# Nanobody mutations at the interface with a cyanobacterial single-stranded DNA-binding protein

The target was single-stranded DNA-binding protein from Cyanophyceae.

Target sequence: MNNVMIIGHLGGDPEVKYFESGACTSRMLVYLNERYMKNGERQESTHRIPVEVWGKSAEYVANYLRQGSHVAVMGSLTEARWTDQATGENRSRLMVKALRVDNLTPKAGDQANDDNDGYEDEEF

Starting nanobody, numbered sequentially along the chain: QVQLQESGGGLVQAGGSLRLSCAVSGITFRLANIYWYRQAPGKQRELVAIILINGRTYYADSAKGRFTISRDNTKNTVYLQMDNLKPEDTAVYYCNARFRGRQYWGQGTQVTVSS

The predicted pose of the binder on its target:
Amino acid sequence: MNNVMIIGHLGGDPEVKYFESGACTSRMLVYLNERYMKNGERQESTHRIPVEVWGKSAEYVANYLRQGSHVAVMGSLTEARWTDQATGENRSRLMVKALRVDNLTPKAGDQANDDNDGYEDEEF
Amino acid sequence: QVQLQESGGGLVQAGGSLRLSCAVSGITFRLANIYWYRQAPGKQRELVAIILINGRTYYADSAKGRFTISRDNTKNTVYLQMDNLKPEDTAVYYCNARFRGRQYWGQGTQVTVSS
Repeated sequence: MNNVMIIGHLGGDPEVKYFESGACTSRMLVYLNERYMKNGERQESTHRIPVEVWGKSAEYVANYLRQGSHVAVMGSLTEARWTDQATGENRSRLMVKALRVDNLTPKAGDQANDDNDGYEDEEF
Repeated sequence: QVQLQESGGGLVQAGGSLRLSCAVSGITFRLANIYWYRQAPGKQRELVAIILINGRTYYADSAKGRFTISRDNTKNTVYLQMDNLKPEDTAVYYCNARFRGRQYWGQGTQVTVSS
């Protein structure tokens, strides 16, 4: 079993790539903030989780999400591997391959509902 | 009944310019991403340019610096301005709209660039 569920905020605008076939991928950096008490003092820990999504969800991310967007991500852990071109070293990093990305950002009060008919922007 | 209607194709000399148009009806245009593709004889259809609902644009490497995609939501129309055309740009150009998880295609317009 390989399942990840995270809730956080985007640290920047999604990075979107299109291929010649029209296939699409989006990459995001999701910030998770944890607060806890240590010796009676408030502490905060931040985790930066790289997330990649493909297909229709990648286009949704490109259309509607931006820096600061509040998101829920469901997917699986994967290991991205590459060779560092400057040093020749093999490198790897864990990332989330998203199956679902939900936009939790509250809607602006003055936006027309017509802008969202047929997309799940307001209730993902 | 969704309709995408391309226009503005034709014959032009190398180094010239054309402006393609795609008029869209039957969907909520402002909520559709619009793609331009092209297909030369004997080749696979390839992506040329994209304009998203939020106005962001993306270009294939072969189009960067020469082609400009734009949209007019009041006229439900997307444009592809093609400058400094080359014989390699000769193809049928297709407009594609993606809306509510569905894709819609136009009939295509021929662009021919002579040397």

All structures and changes in binding described here were computed predictions, not measurements.

## 1. T28R/I53H

T28R/I53H sharply lowered computed binding relative to the starting nanobody, which remained the template for further mutations. In the binder, T28 in CDR1 had made no consistent contact, whereas I53 in CDR2 had rested against target helix residues N63 and Y64. The mutant could not be placed reliably on the target, so the loss could not be traced to either mutation.

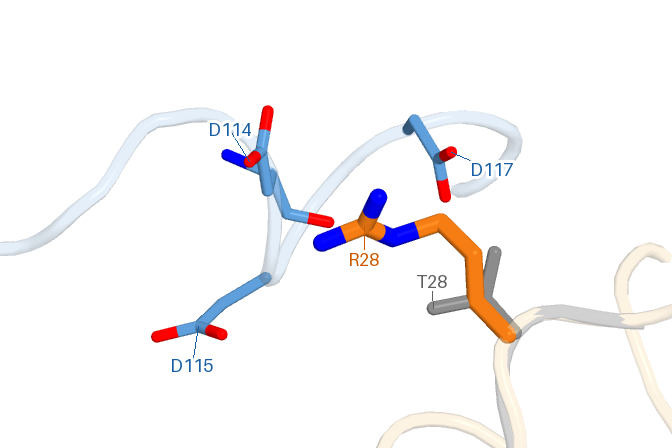
T28R overlaid on the template's pose near target D114, D115 and D117, with the old side chain gray, the new one orange and target residues blue. Throughout, dashed lines are the polar contacts of just the one model drawn; a bond that most other predictions lack is treated as absent in the text.

## 2. Y35H/Y58F

Y35H/Y58F was predicted to be beneficial and became the template. Like the tyrosines they replaced, H35 in CDR1 contacted target Y18 and hydrogen-bonded to target E59, and F58 in CDR2 lay against target V16 and Y18. Elsewhere, binder Y37 gained contact with target G22, and the backbone of binder G101 formed a hydrogen bond to target K56. The smaller side chains may have allowed closer seating, although their effects were not separated.

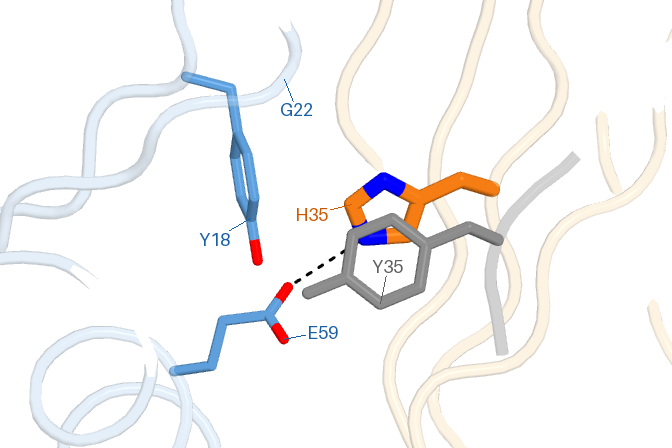
Y35H with target Y18, G22 and E59.

## 3. F99Y

F99Y in CDR3 was predicted to be neutral and was not retained. F99 had no persistent target contact, and the tyrosine only grazed target D117. The salt bridge from binder R98 to target E59 and the hydrogen bond from binder G101 to target K56 both disappeared, so the contacts did not explain the unchanged outcome.

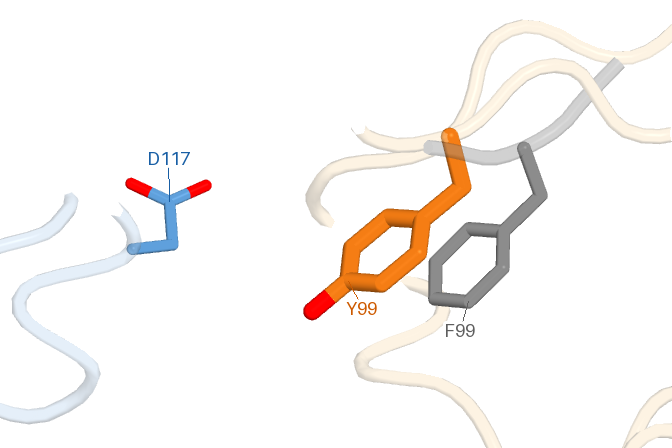
F99Y with target D117.

## 4. T57I

Computed binding went up with T57I, which was carried forward. Neither side chain at this CDR2 position made steady contact with the target, but the adjacent binder residue R56 now lay against target V16. Isoleucine keeps the β-branching of threonine while removing its hydroxyl, and it may have helped indirectly by positioning its neighbor.

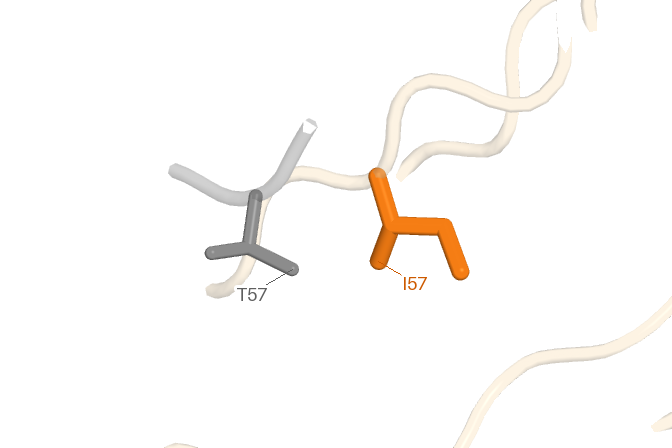
T57I, with no target residue near enough to be drawn.

## 5. R98S/G101Y

R98S/G101Y in CDR3 was predicted to be strongly deleterious and was discarded. Binder R98 had formed a salt bridge with target E59, which the short, neutral serine scarcely reached. Y101 kept the backbone hydrogen bond to target K56 and added packing against it. Loss of the charge pair was a plausible cause, although replacing a flexible glycine could also have strained the loop.

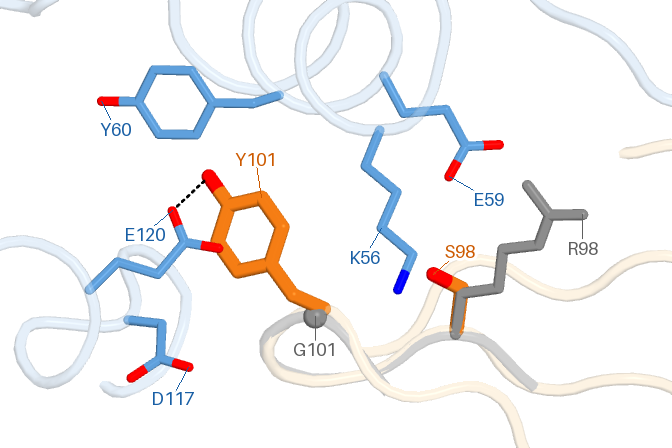
R98S/G101Y with target K56, E59, Y60, D117 and E120, the template overlaid on the new pose.

## 6. L52R/I53L

With L52R/I53L in CDR2, computed binding fell steeply, and the template was kept. Binder L52 had packed against target A62, whereas R52 hydrogen-bonded to its backbone. Binder position 53 retained target N63 but lost Y64. In the shifted pose, binder N54 lost its hydrogen bonds to the target backbone at A62 and N63, and binder R56 exchanged target V16 for a salt bridge with target D13. The new polar contacts apparently did not make up for the disrupted fit.

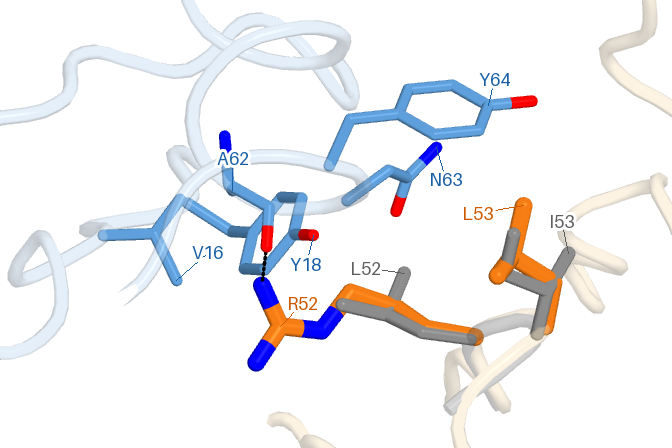
L52R/I53L with target V16, Y18, A62, N63 and Y64, the template overlaid on the new pose.

## 7. I53L

I53L alone lowered computed binding and was not adopted. Leucine contacted target N63 and Y64 as isoleucine had, but the binder moved, perhaps to accommodate the different branching. The penalty was smaller than in design 6, suggesting that L52R had added to that loss.

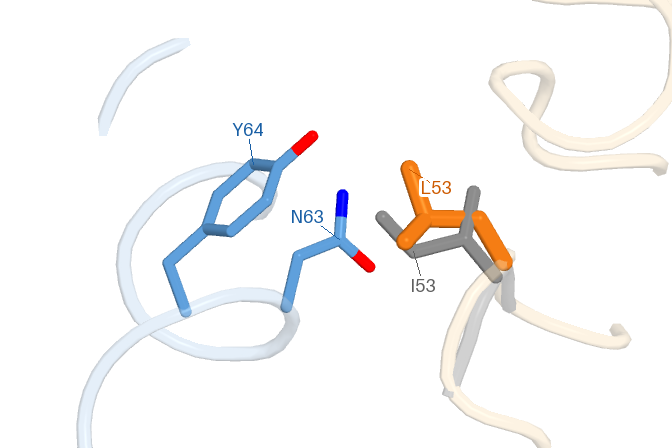
I53L with target N63 and Y64.

## 8. L31D

L31D in CDR1 raised computed binding and entered the template. Neither residue contacted the target consistently, although binder R98 gained a hydrogen bond to the backbone of target G22. Aspartate may have suited a solvent-exposed loop position better than leucine, but no direct contact accounted for the gain.

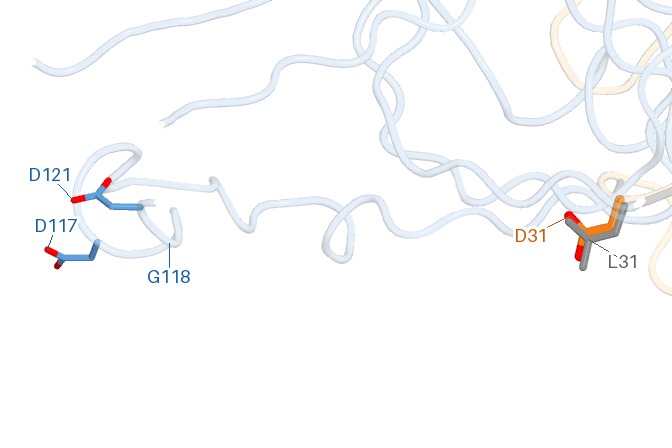
L31D with target D117, G118 and D121.

## 9. H35Y/F58Y

H35Y/F58Y, which restored both original tyrosines, was predicted to be highly deleterious and was rejected. Contacts with target V16, Y18 and E59 persisted, but binder Y37 and R98 both lost their interactions with target G22. This mirrored design 2 and supported the inference that one or both tyrosines hindered the approach to that glycine.

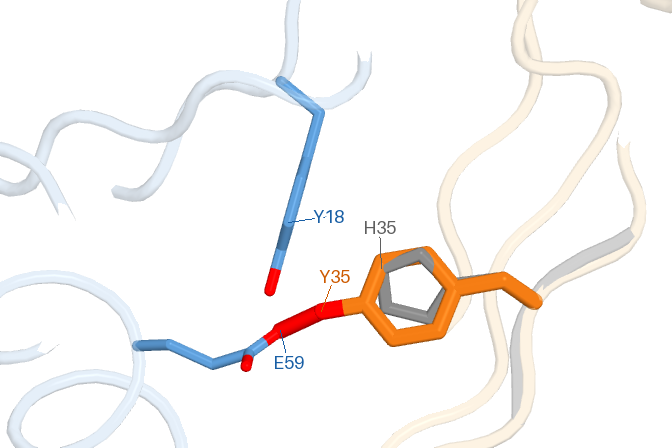
H35Y with target Y18 and E59, the template overlaid on the new pose.

## 10. L52H/R56L

Computed binding dropped markedly with L52H/R56L, leaving the template unchanged. Where binder L52 had contacted target A62, H52 also reached target V16, Y18 and N63, hydrogen-bonding to the last. L56 packed against target V16 and Y18, replacing the arginine's light contacts. The pose shifted, bringing binder F58 and D61 to target E20 while separating binder H35 from target Y18 and binder Y37 from target G22. The added contacts may thus have come at the cost of a better overall orientation.

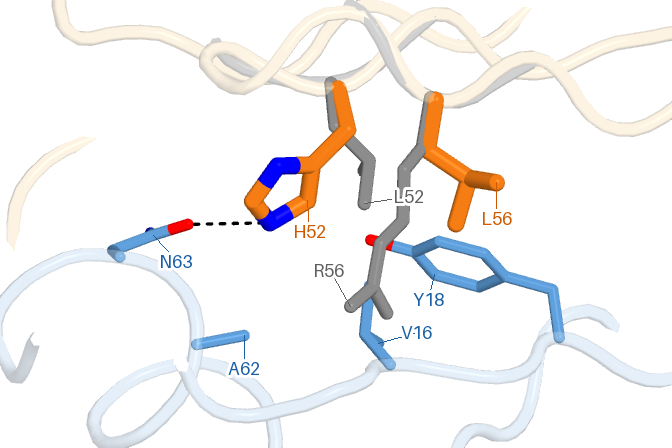
L52H/R56L with target V16, Y18, A62 and N63, the template overlaid on the new pose.

## 11. R56V

R56V caused a large fall in computed binding and was not kept. In the template, R56 only brushed target D13, P14, V16, A62 and L65, and valine made no steady contact. Binder L52 lost its packing against target A62, and binder N54 and R98 lost hydrogen bonds to the target backbone at N63 and G22, respectively. The long arginine therefore appeared to support the surrounding interface despite its light contacts.

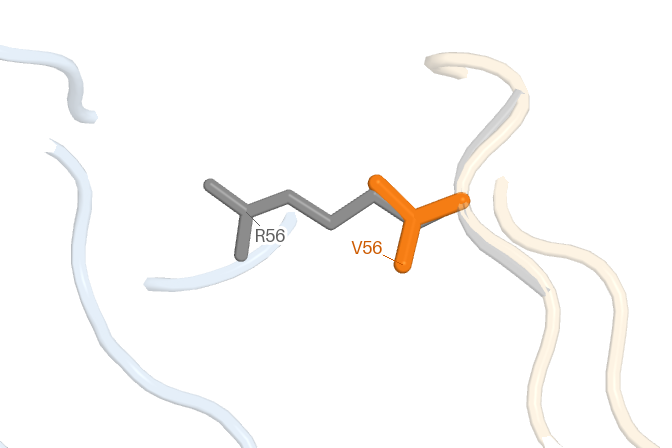
R56V, with the template overlaid on the new pose and no target residue near enough to be drawn.

## 12. N54I/F58Y

N54I/F58Y was predicted to be severely deleterious and was set aside. Binder N54 had hydrogen-bonded to the target backbone at A62 and N63, and binder F58 had covered target V16 and Y18. The mutant had no dependable pose. Isoleucine cannot form side-chain hydrogen bonds, but F58Y was also part of unfavorable design 9, so either mutation could have contributed.

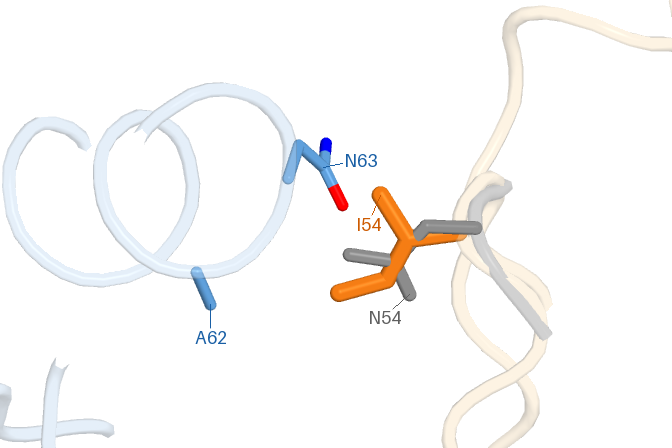
N54I overlaid on the template's pose, with target A62 and N63.

## 13. L52F/F58M

Computed binding went far down with L52F/F58M, and the template stood. Binder L52 had contacted target A62, and binder F58 had contacted target V16 and Y18, but the mutant's placement was too uncertain to assign contacts. Both replacements were nonpolar, suggesting that shape mattered as well as hydrophobicity at one or both positions.

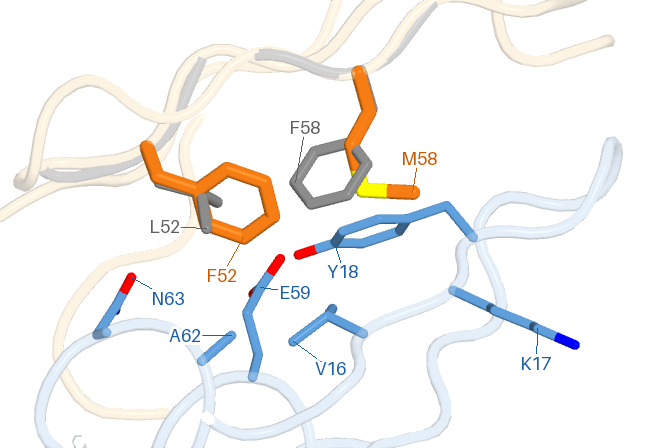
L52F/F58M overlaid on the template's pose, with target V16, Y18, A62 and nearby residues.

## 14. R56D

R56D greatly reduced computed binding and was discarded. Aspartate kept none of the arginine's glancing contacts, and binder N54 and R98 again lost their hydrogen bonds to target N63 and G22. Repulsion from target D13 was possible, but neutral valine had also fared badly, so loss of arginine's reach or positive charge was the simpler explanation.

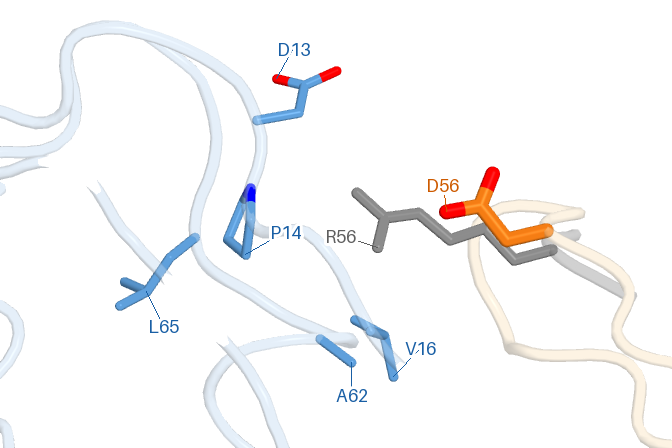
R56D with target D13, P14, V16, A62 and L65.

## 15. N54S/G101Q

N54S/G101Q was predicted to be strongly deleterious and was not carried forward. The shorter S54 lost the hydrogen bonds to target A62 and N63 and merely skimmed target R66. Binder position 101 exchanged its bond to target K56 for packing and a hydrogen bond at target E123. Binder H35, L52 and R98 also lost interactions with target Y18, A62 and G22, respectively, a broad loosening that could not be assigned to either mutation.

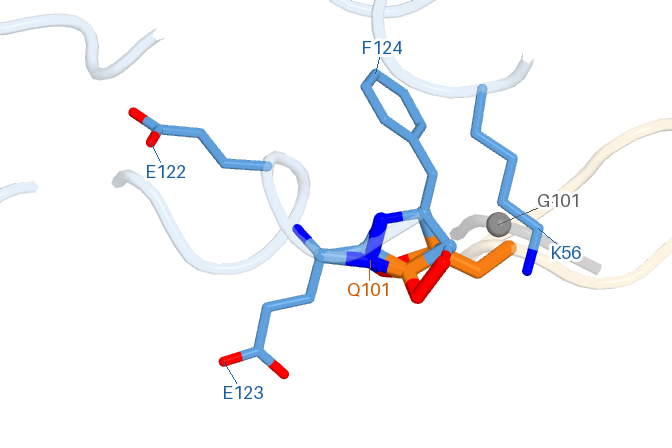
G101Q with target K56, E122, E123 and F124.

## 16. H35V/I53L

H35V/I53L increased computed binding and became the template. V35 gave up the histidine's contacts with target Y18 and E59, while L53 preserved packing against target N63 and Y64. Binder L47 gained contact with target G22, and binder L52 with target Y18. Because I53L alone had been unfavorable on an earlier template, the smaller residue at 35 may have made room for closer packing, possibly in concert with the leucine. H35V was not examined alone.

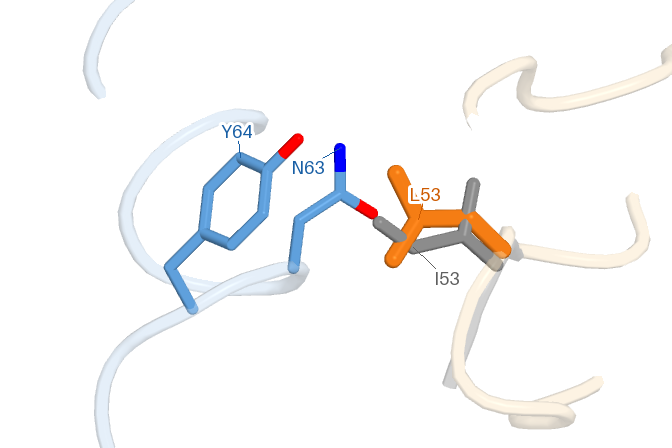
I53L with target N63 and Y64, the previous template overlaid on the new pose.

## 17. R98L

R98L sent computed binding sharply down and was rejected. Binder R98 had formed a salt bridge with target E59, hydrogen-bonded to the backbone of target G22 and lain against target F124. Leucine can supply neither polar interaction, and no reliable pose was obtained. This single mutation supported the inference that losing R98 had contributed to the decline in design 5.

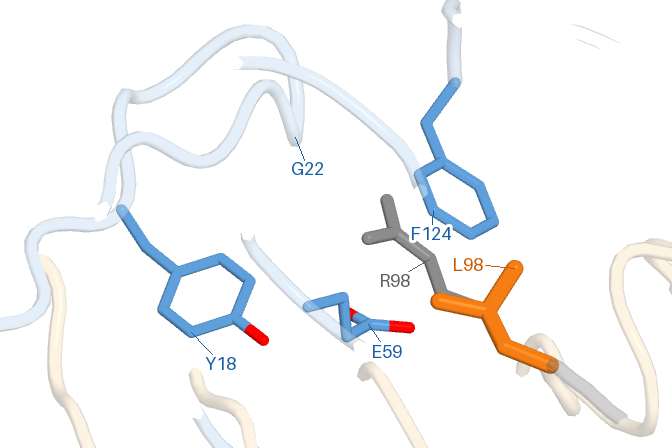
R98L overlaid on the template's pose, with target Y18, G22, E59 and F124.

## Features favored by the predictions

Design 16 was the best overall. It carried L31D/Y35V/I53L/T57I/Y58F relative to the start, with much higher computed binding and a confidently predicted interface.

Final sequence: QVQLQESGGGLVQAGGSLRLSCAVSGITFRDANIVWYRQAPGKQRELVAIILLNGRIFYADSAKGRFTISRDNTKNTVYLQMDNLKPEDTAVYYCNARFRGRQYWGQGTQVTVSS

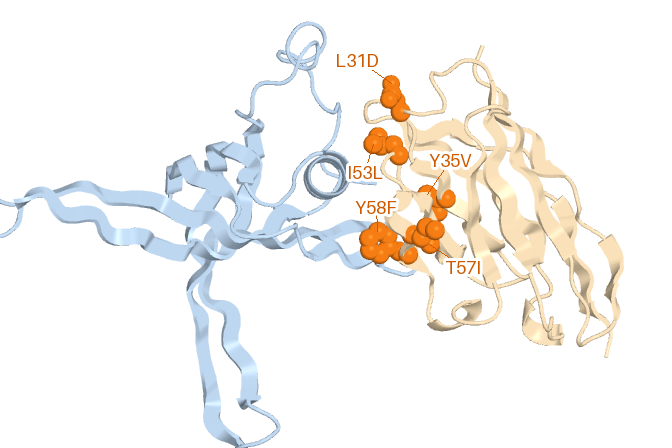
The final complex, with the target pale blue, the binder pale orange and side chains that differ from the start as orange spheres.

The predictions favored nonpolar coverage of the target strand at V16 and Y18, supplied by binder L47, I50, L52 and F58. Binder L47 also made a backbone hydrogen bond with target E20 and, with binder Y37, lay against target G22. Along the target helix, the preferred arrangement placed binder L52 against target A62, an aliphatic residue at binder position 53 against target N63 and Y64, and the amide of binder N54 on the backbone. Binder N33 added hydrogen bonds to target E59 and N63.

Single mutations gave the clearest support for two binder arginines: R98, paired with target E59, and R56, beside target V16. The predictions also favored binder D31 and I57 away from direct contact and, within paired mutations, a smaller residue at binder position 35.

Changes to avoid, on this computed evidence, were replacing either arginine and restoring tyrosines at both 35 and 58. Designs that replaced binder N54 or G101, or put a larger or polar residue at 52, also fared poorly, although each carried a second mutation. Additional local contacts did not raise predicted binding when established ones around target Y18, G22, E59 and A62 were lost.